# An antibody Fv against a DUF1707 domain-containing protein

The starting design is an antibody Fv that sits, mainly through its heavy-chain loops, along a helix of a DUF1707 domain-containing protein from Actinomycetes. Nothing here is measured in an assay; structures and effects on binding alike are a model's predictions.

Target: MTDEEKQAAIEAAQRVVDEVSSYQYSAEDDTIAQQLDEGLAKAQVSLSDDERTRILAEIDGMKDEQSSAPQVRSASPVG

Starting design: VH: QVQLVQSGAEVKKPGASVKVSCKASGYSFRTSFMHWVRQAPGQGLEWMGYILPLLNFKKYNEKFKGKATMTSDTSASTAYMELSSLRSDDTAVYYCARENDETYSLDYWGQGTTVTVSS VL: DIVMTQSPSTLSASVGDRVTITCKASQSIYNKLAWYQQKPGKAPKLLISDASSLQSGVPSRFSGSGSGTEFTLTISSLQPDDFATYFCQQNKYAPLTFGQGTKLEIK

The predicted pose of the binder on its target:
């Protein structure tokens, strides 16, 4: 897997994280973790367990809409 | 040199389908987002969606879900957009455009494909 | 959806004039605003990204400023080649949205 492919996977994962982070609590039965996992699967990317845990913790720590979304540092294409 | 070359103009009847192509060269097609933008006669620009060919990762403007289908062929460095169940208000110029990977702005555009839907 | 409102819709000006086109977003888009120029029968051309970053090859008489919800495109000394339609676009949130356009005409 080339560095270009890794960067593209990171960018796709970042868009999923941005969407989940901007979430306004409109999904009534879903958790943030479920929304992240579903979005990553739809984008066909995966995060390591450590990266996923860090991102979820950072989303949980966001105080308002002015907070920056977590930055994805690594991601891999599924397949 | 980055270049996007689109397929030629199409004249279609209501209810038909059309598939517009966008052949890319001069950059890494597979790892770059490709956008589709339309412009109805005398009107402004309207974002339709993007595709990342590497992952087949797509995002549609909700307005065009069910109308537009974006696909790509990485071996041919070509993006496609198919419009189904055409109506007269689908008459427009359809552009493909490359997303710059640093700014996410659309830095290179195809020449546009005019699709005319008339009885 | 984020509504991008440009003003004015049409602007008449003379060669050598300083012109300003404004773009207002219905909510903060930070600096994620691009400006495009479009001439009749041609594809849009990127002028400015990230509110103020000039695209390579674009004349320095073009400049952009703003952040949050209000942005401006300024042409410091209008040239004949600058008569066109100008669009702003936000790219912070999907769906990406364009302003309705500002047609810059010869006075």
């Amino acid at each position: 897997m080339t560095d270009e492919e890794k960067q593209a996977a990171i960018e796709a994962a970042q868009r999923v994280v941005d969407e989940v982070s901007s979430y306004q609590y409109s999904a009534e039965d879903d958790t943030i973790a479920q929304q992240l996992d579903e979005g990553l699967a739809k984008a066909q990317v995966s995060l390591s367990d450590d990266e996923r845990t860090r991102i979820l913790a950072e989303i949980d720590g966001m105080k308002d809409e002015q907070s920056s979304a977590p930055q994805v540092r690594s991601a891999s294409p599924v397949g | 040199q980055v270049q996007l070359v689109q397929s030629g103009a199409e004249v279609k009847k209501p209810g038909a389908s059309v598939k517009v192509s966008c052949k890319a060269s001069g950059y890494s097609f597979r790892t770059s987002f490709m956008h589709w933008v339309r412009q109805a006669p005398g009107q402004g620009l309207e974002w339709m969606g993007y595709i990342l060919p590497l992952l087949n990762f797509k995002k549609y403007n909700e307005k065009f879900k069910g109308k537009a289908t974006m696909t790509s062929d990485t071996s041919a460095s070509t993006a496609y957009m198919e419009l189904s169940s055409l109506r007269s208000d689908d008459t427009a110029v359809y552009y493909c455009a490359r997303e710059n990977d640093e700014t996410y702005s659309l830095d290179y555009w195809g020449q546009g494909t005019t699709v005319t839907v008339s009885s | 959806d984020i509504v991008m409102t440009q003003s004015p819709s049409t602007l008449s000006a003379s060669v050598g004039d300083r012109v300003t086109i404004t773009c207002k977003a219905s909510q903060s888009i930070y600096n994620k605003l691009a400006w495009y120029q479009q001439k009749p029968g041609k594809a849009p051309k990127l002028l400015i990204s990230d509110a103020s970053s000039l695209q390579s090859g674009v004349p320095s008489r073009f400049s952009g400023s703003g952040s949050g919800t209000e942005f401006t495109l300024t042409i410091s000394s209008l040239q004949p080649d600058d008569f066109a339609t100008y669009f702003c676009q936000q790219n912070k949130y999907a769906p990406l949205t364009f302003g309705q356009g500002t047609k810059l005409e010869i006075k």

The prefixes H: and L: mark the heavy and light chains, each numbered sequentially, and target residues carry no prefix.

At one end of the helix, H:Arg30 forms a salt bridge with Glu5, while H:Thr31, H:Leu52 and H:Leu54 together cover Glu4, Glu5 and Ala8. Farther along, H:Tyr104 meets Glu11, H:Phe33 and H:Phe57 lie against Arg15, H:Glu99 pairs with that arginine, and H:Lys59 pairs with Glu19. H:Leu55 and L:Tyr30 reach the target's loops.

## The helix face around Arg15

The first design combines H:L54Y and H:Y104R. The leucine rests on Glu5, and the outgoing tyrosine lies against Glu11 and hydrogen-bonds to it. The design is predicted to bind more tightly and becomes the baseline, the best so far, on which further replacements are made. H:Tyr54 keeps Glu5 and adds Pro77, while H:Arg104 forms salt bridges with Glu11 and Asp18. Pairing with these acids plausibly outweighs its contact with the like-charged Arg15, although either replacement could account for the gain.

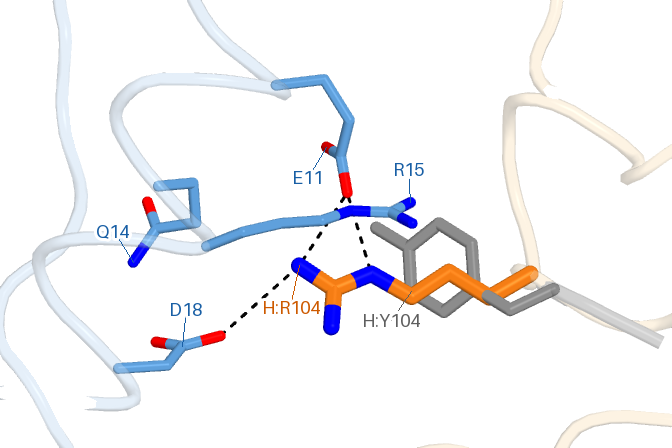
H:Y104R beside Glu11, Gln14, Arg15 and Asp18, with the old side chain gray, the new one orange and the target's residues blue. In every panel, a dashed line is a polar contact in that particular model; the description keeps to bonds found in a majority of the models.

H:Y50W enlarges an aromatic residue that touches Arg15. Predicted binding is improved, and the tryptophan is carried forward. Its partner is still Arg15, so the likely advantage is the broader, electron-rich indole, a good surface for a positively charged guanidinium group.

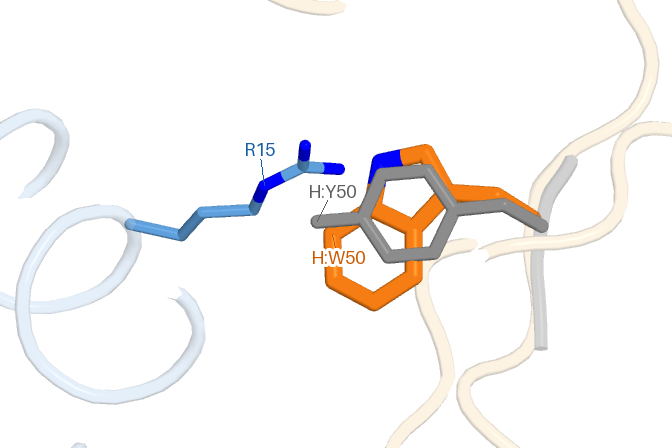
H:Y50W next to Arg15.

H:F33E and H:F57V together replace two rings, the first lying on Glu11 and Arg15 and the second on Ala12 and Ala43. The design scores far below the baseline and is set aside. The model cannot place it reliably, so its contacts are unknown. A carboxylate near Glu11 may be repelled, and valine may be too short to cover the alanines.

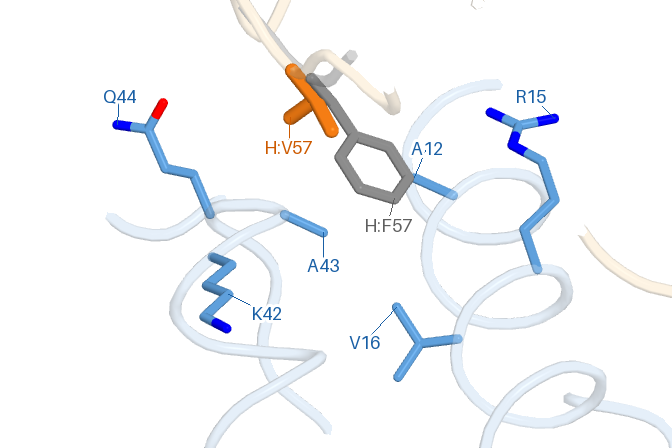
H:F57V with Ala12, Arg15, Val16 and Ala43.

## The acidic end of the helix

H:Y54M replaces the ring touching Glu5 and Pro77, and H:D101K reverses the charge of a residue with no stable partner on the target. This design scores above the baseline, and both replacements are kept. H:Met54 lies on Glu5 and Ala8, and H:Lys101 forms a salt bridge with Glu4. Flexible methionine probably fits the shallow surface over the alanine, and lysine should suit this acidic patch better than aspartate, but their contributions cannot be separated.

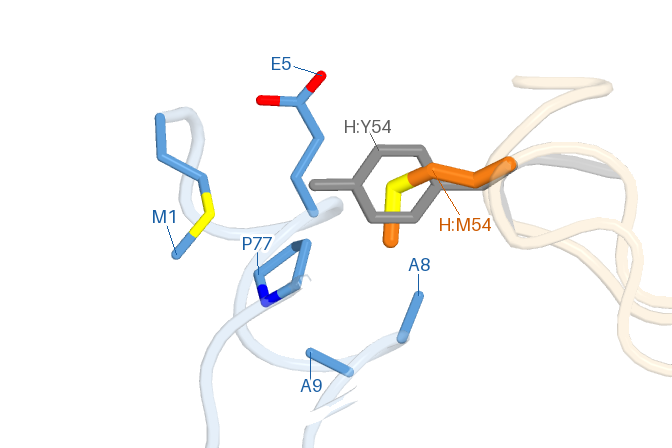
H:Y54M among Met1, Glu5, Ala8, Ala9 and Pro77.

The next design pairs H:W50Y, at the indole on Arg15, with H:M54H, at the methionine on Glu5 and Ala8. Predicted binding is sharply reduced, and the baseline stands. H:Tyr50 still meets Arg15, but H:His54 reaches only Glu5, and H:Lys101 loses its bridge to Glu4. New contacts, including a hydrogen bond from H:Ser28 to Glu4, do not compensate. The return to tyrosine probably explains part of the loss, and the more polar, rigid histidine may add to it.

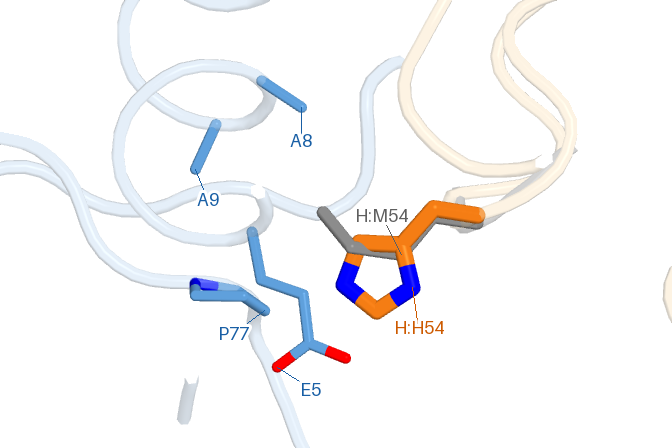
H:M54H with Glu5, Ala8, Ala9 and Pro77.

## The target's loops and the adjoining helix

L:Y30L replaces a light-chain tyrosine that only grazes Gln66 in the baseline. Predicted binding is essentially unchanged, and the tyrosine stays. Leucine makes no lasting contact, which suggests that this edge of the interface contributes little.

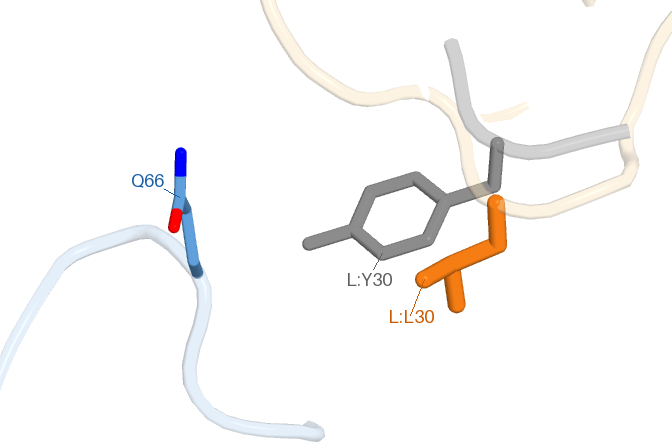
L:Y30L near Gln66.

H:F33Q alters the ring on Glu11 and Arg15, and the accompanying H:L55E alters a leucine lying against Val45 and Pro77. The design is predicted to bind far more weakly and is dropped. No dependable bound structure emerges. Both replacements put polar groups where hydrocarbon meets the target, and burying a charge against valine and proline is likely to be costly.

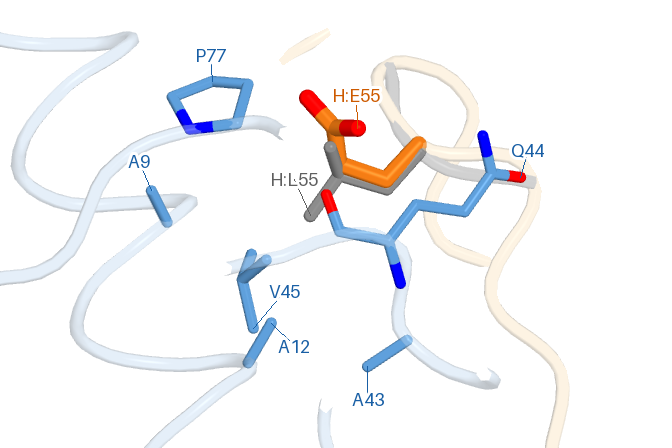
H:L55E laid onto the baseline's pose, near Ala43, Gln44, Val45 and Pro77.

## CDR-H1 and CDR-H2 along the helix

H:T31V exchanges a hydroxyl for a methyl group on the residue covering Glu4, Glu5 and Ala8. The design scores about level with the baseline, which keeps threonine. Valine touches the same residues, so the hydroxyl seems dispensable. Elsewhere H:Ser28 gains a hydrogen bond to Glu4, while H:Leu52 leaves Ala8 and H:Arg104 loses its bridge to Asp18.

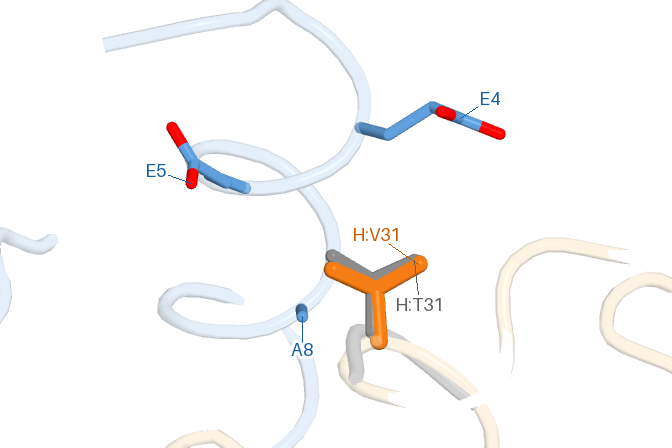
H:T31V against Glu4, Glu5 and Ala8.

H:F33Q now appears alone, replacing the ring that lies across Glu11 and Arg15. Predicted binding is greatly reduced, so phenylalanine remains. Even with H:Leu55 intact, the model finds no convincing arrangement for the complex. The flat ring probably supports the aliphatic stems of both charged side chains in a way that glutamine cannot.

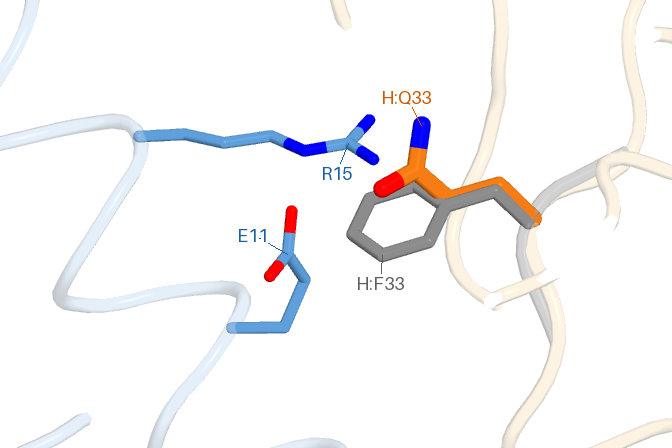
H:F33Q laid onto the baseline's pose, beside Glu11 and Arg15.

H:T31I and H:M54L change two residues that share Glu5 and Ala8, with the threonine also touching Glu4. The pair scores below the baseline and is not kept. Isoleucine preserves the threonine's contacts, but leucine touches only Glu5; H:Leu52 also loses Ala8, and H:Lys101 parts from Glu4. Branched leucine may follow the helix less closely than methionine, though the bulk of isoleucine could also contribute.

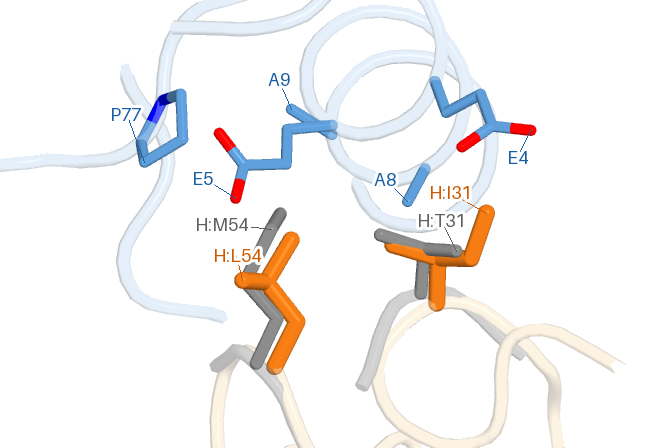
H:T31I and H:M54L with Glu4, Glu5, Ala8, Ala9 and Pro77.

H:W50Y and H:F57Y put tyrosines in place of the indole on Arg15 and the phenyl ring on Ala12 and Ala43. The result is predicted to bind more weakly, leaving the baseline as it is. Both tyrosines retain those partners, H:Tyr57 adds Arg15 and H:Leu55 adds Gln44, while H:Thr31 slips off Ala8. These contacts do not readily explain the decline, but giving up the indole is a likely cause.

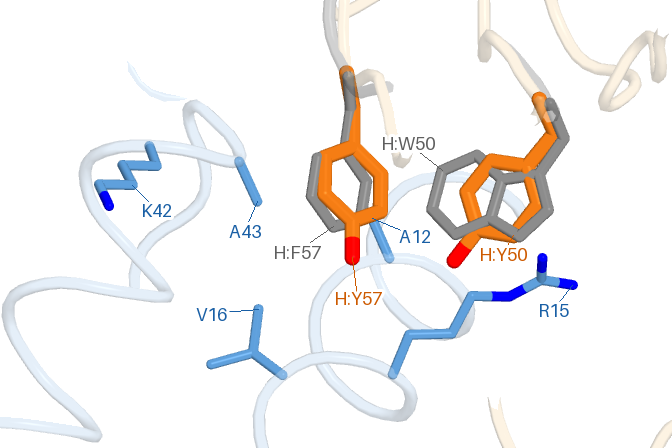
H:F57Y and H:W50Y around Ala12, Arg15, Val16 and Ala43.

In another design, H:F33D replaces the ring on Glu11 and Arg15, and H:L55Y replaces the leucine on Val45 and Pro77. It scores far below the baseline and is discarded. Its position on the target is too uncertain to assign contacts. Aspartate presumably shares the drawbacks of glutamate and glutamine at H:33, so little can be concluded about the tyrosine.

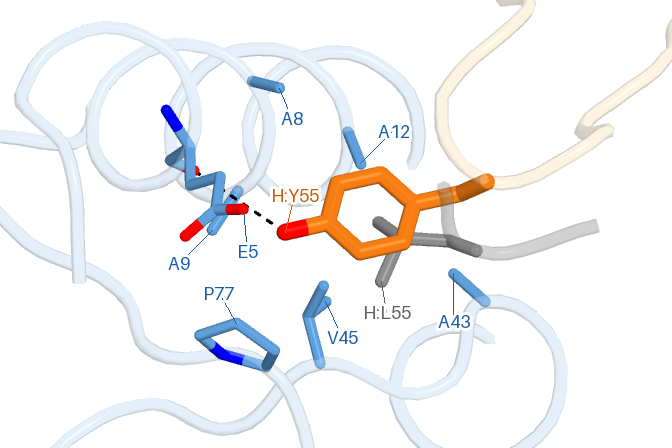
H:L55Y with Ala9, Ala12, Ala43, Val45 and Pro77.

H:T31A trims the side chain over Glu4, Glu5 and Ala8, while H:M54L replaces the methionine on Glu5 and Ala8. Predicted binding is reduced, and neither is adopted. Alanine touches only Glu4 and leucine only Glu5, and H:Leu52 loses Ala8. Glu4 engages H:Ser28 and H:Arg30 in place of H:Lys101. Uncovering Ala8 may be the cost, along with the lysine's bridge, which disappears in each design that replaces H:Met54.

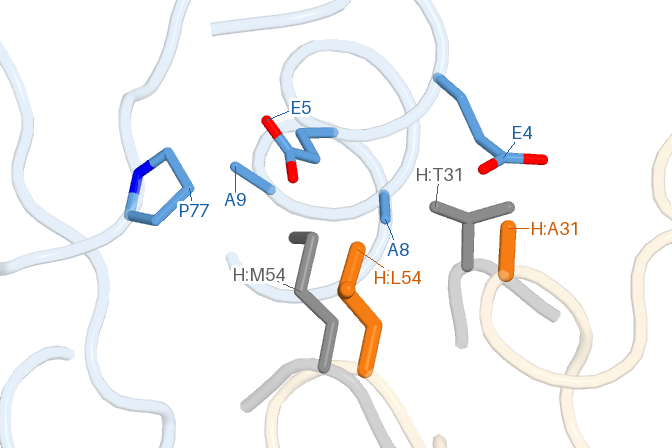
H:M54L and H:T31A with Glu4, Glu5, Ala8, Ala9 and Pro77.

## The surface around Ala43

H:F57I substitutes a branched aliphatic side chain for the ring spanning Ala12 and Ala43. The design is predicted to bind more weakly, and phenylalanine is retained. Isoleucine touches Ala43 and Gln44 but misses Ala12, and H:Thr31 loses Ala8. Hydrophobicity alone seems insufficient here; the ring's reach probably lets it span alanines on two helices.

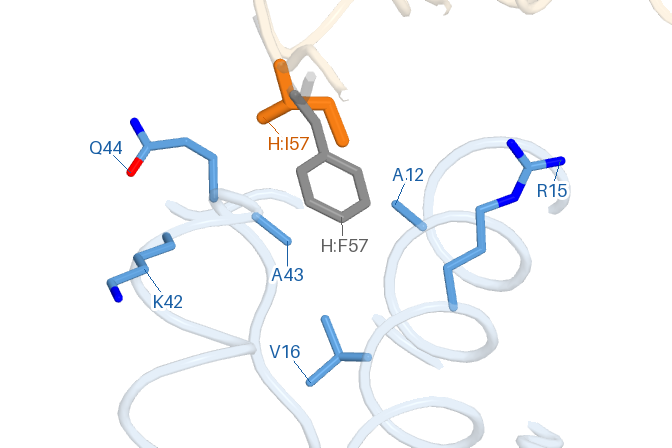
H:F57I among Ala12, Arg15, Val16, Ala43 and Gln44.

H:R30A replaces the arginine paired with Glu5, and H:L55S the leucine on Val45 and Pro77. Together they score below the baseline and are not carried forward. Alanine has no steady partner, while serine hydrogen-bonds to the Ala43 backbone and touches Gln44. H:Phe57 gains Arg15 and Val16, but H:Arg104 loses Asp18. The new contacts apparently fail to repay the lost salt bridges and nonpolar packing, although neither replacement can be blamed alone.

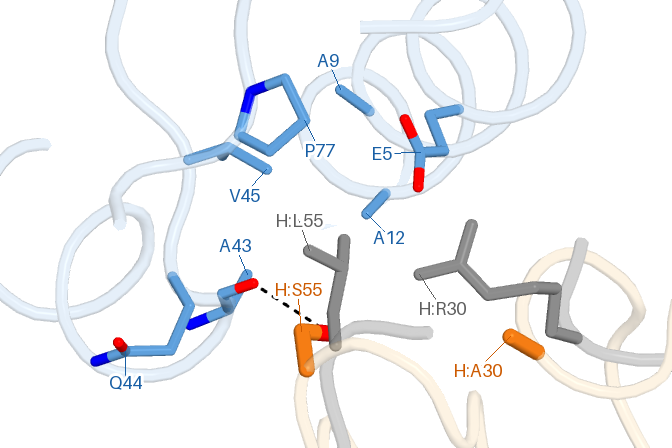
H:L55S and H:R30A with Glu5, Ala43, Gln44, Val45 and Pro77.

## The interface as a whole

The best design carries H:Y50W, H:L54M, H:D101K and H:Y104R. It is predicted to bind far more tightly than the starting design, and its interface is modelled with confidence.

Best design: VH: QVQLVQSGAEVKKPGASVKVSCKASGYSFRTSFMHWVRQAPGQGLEWMGWILPMLNFKKYNEKFKGKATMTSDTSASTAYMELSSLRSDDTAVYYCARENKETRSLDYWGQGTTVTVSS VL: DIVMTQSPSTLSASVGDRVTITCKASQSIYNKLAWYQQKPGKAPKLLISDASSLQSGVPSRFSGSGSGTEFTLTISSLQPDDFATYFCQQNKYAPLTFGQGTKLEIK

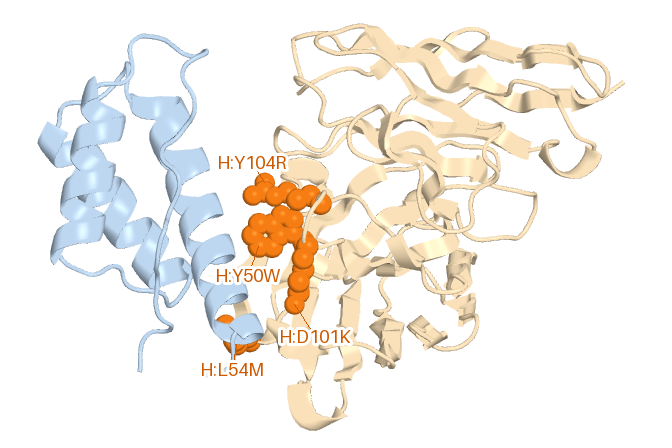
The whole complex, with the target pale blue, the binder pale orange and the side chains that differ from the start as orange spheres.

The predictions favor a binder that lines the helix's acids with positive charges: H:Lys101 at Glu4, H:Arg30 at Glu5, H:Arg104 at Glu11 and Asp18, and H:Lys59 at Glu19. Arg15 is met by H:Glu99, despite that residue's closeness to Glu11, and by aromatic rings. Single replacements give the clearest support to three rings, favoring phenylalanine over glutamine at H:33, tryptophan over tyrosine at H:50, and phenylalanine over isoleucine at H:57.

With less certainty, because the replacements come in pairs, the predictions favor methionine at H:54 over Ala8 and leucine at H:55 against Val45 and Pro77. H:31 accepts threonine or valine, and L:30 tyrosine or leucine. The predictions argue against shortening the side chains that cover the target's nonpolar patches and, most strongly, against an amide or acid in place of the ring at H:33.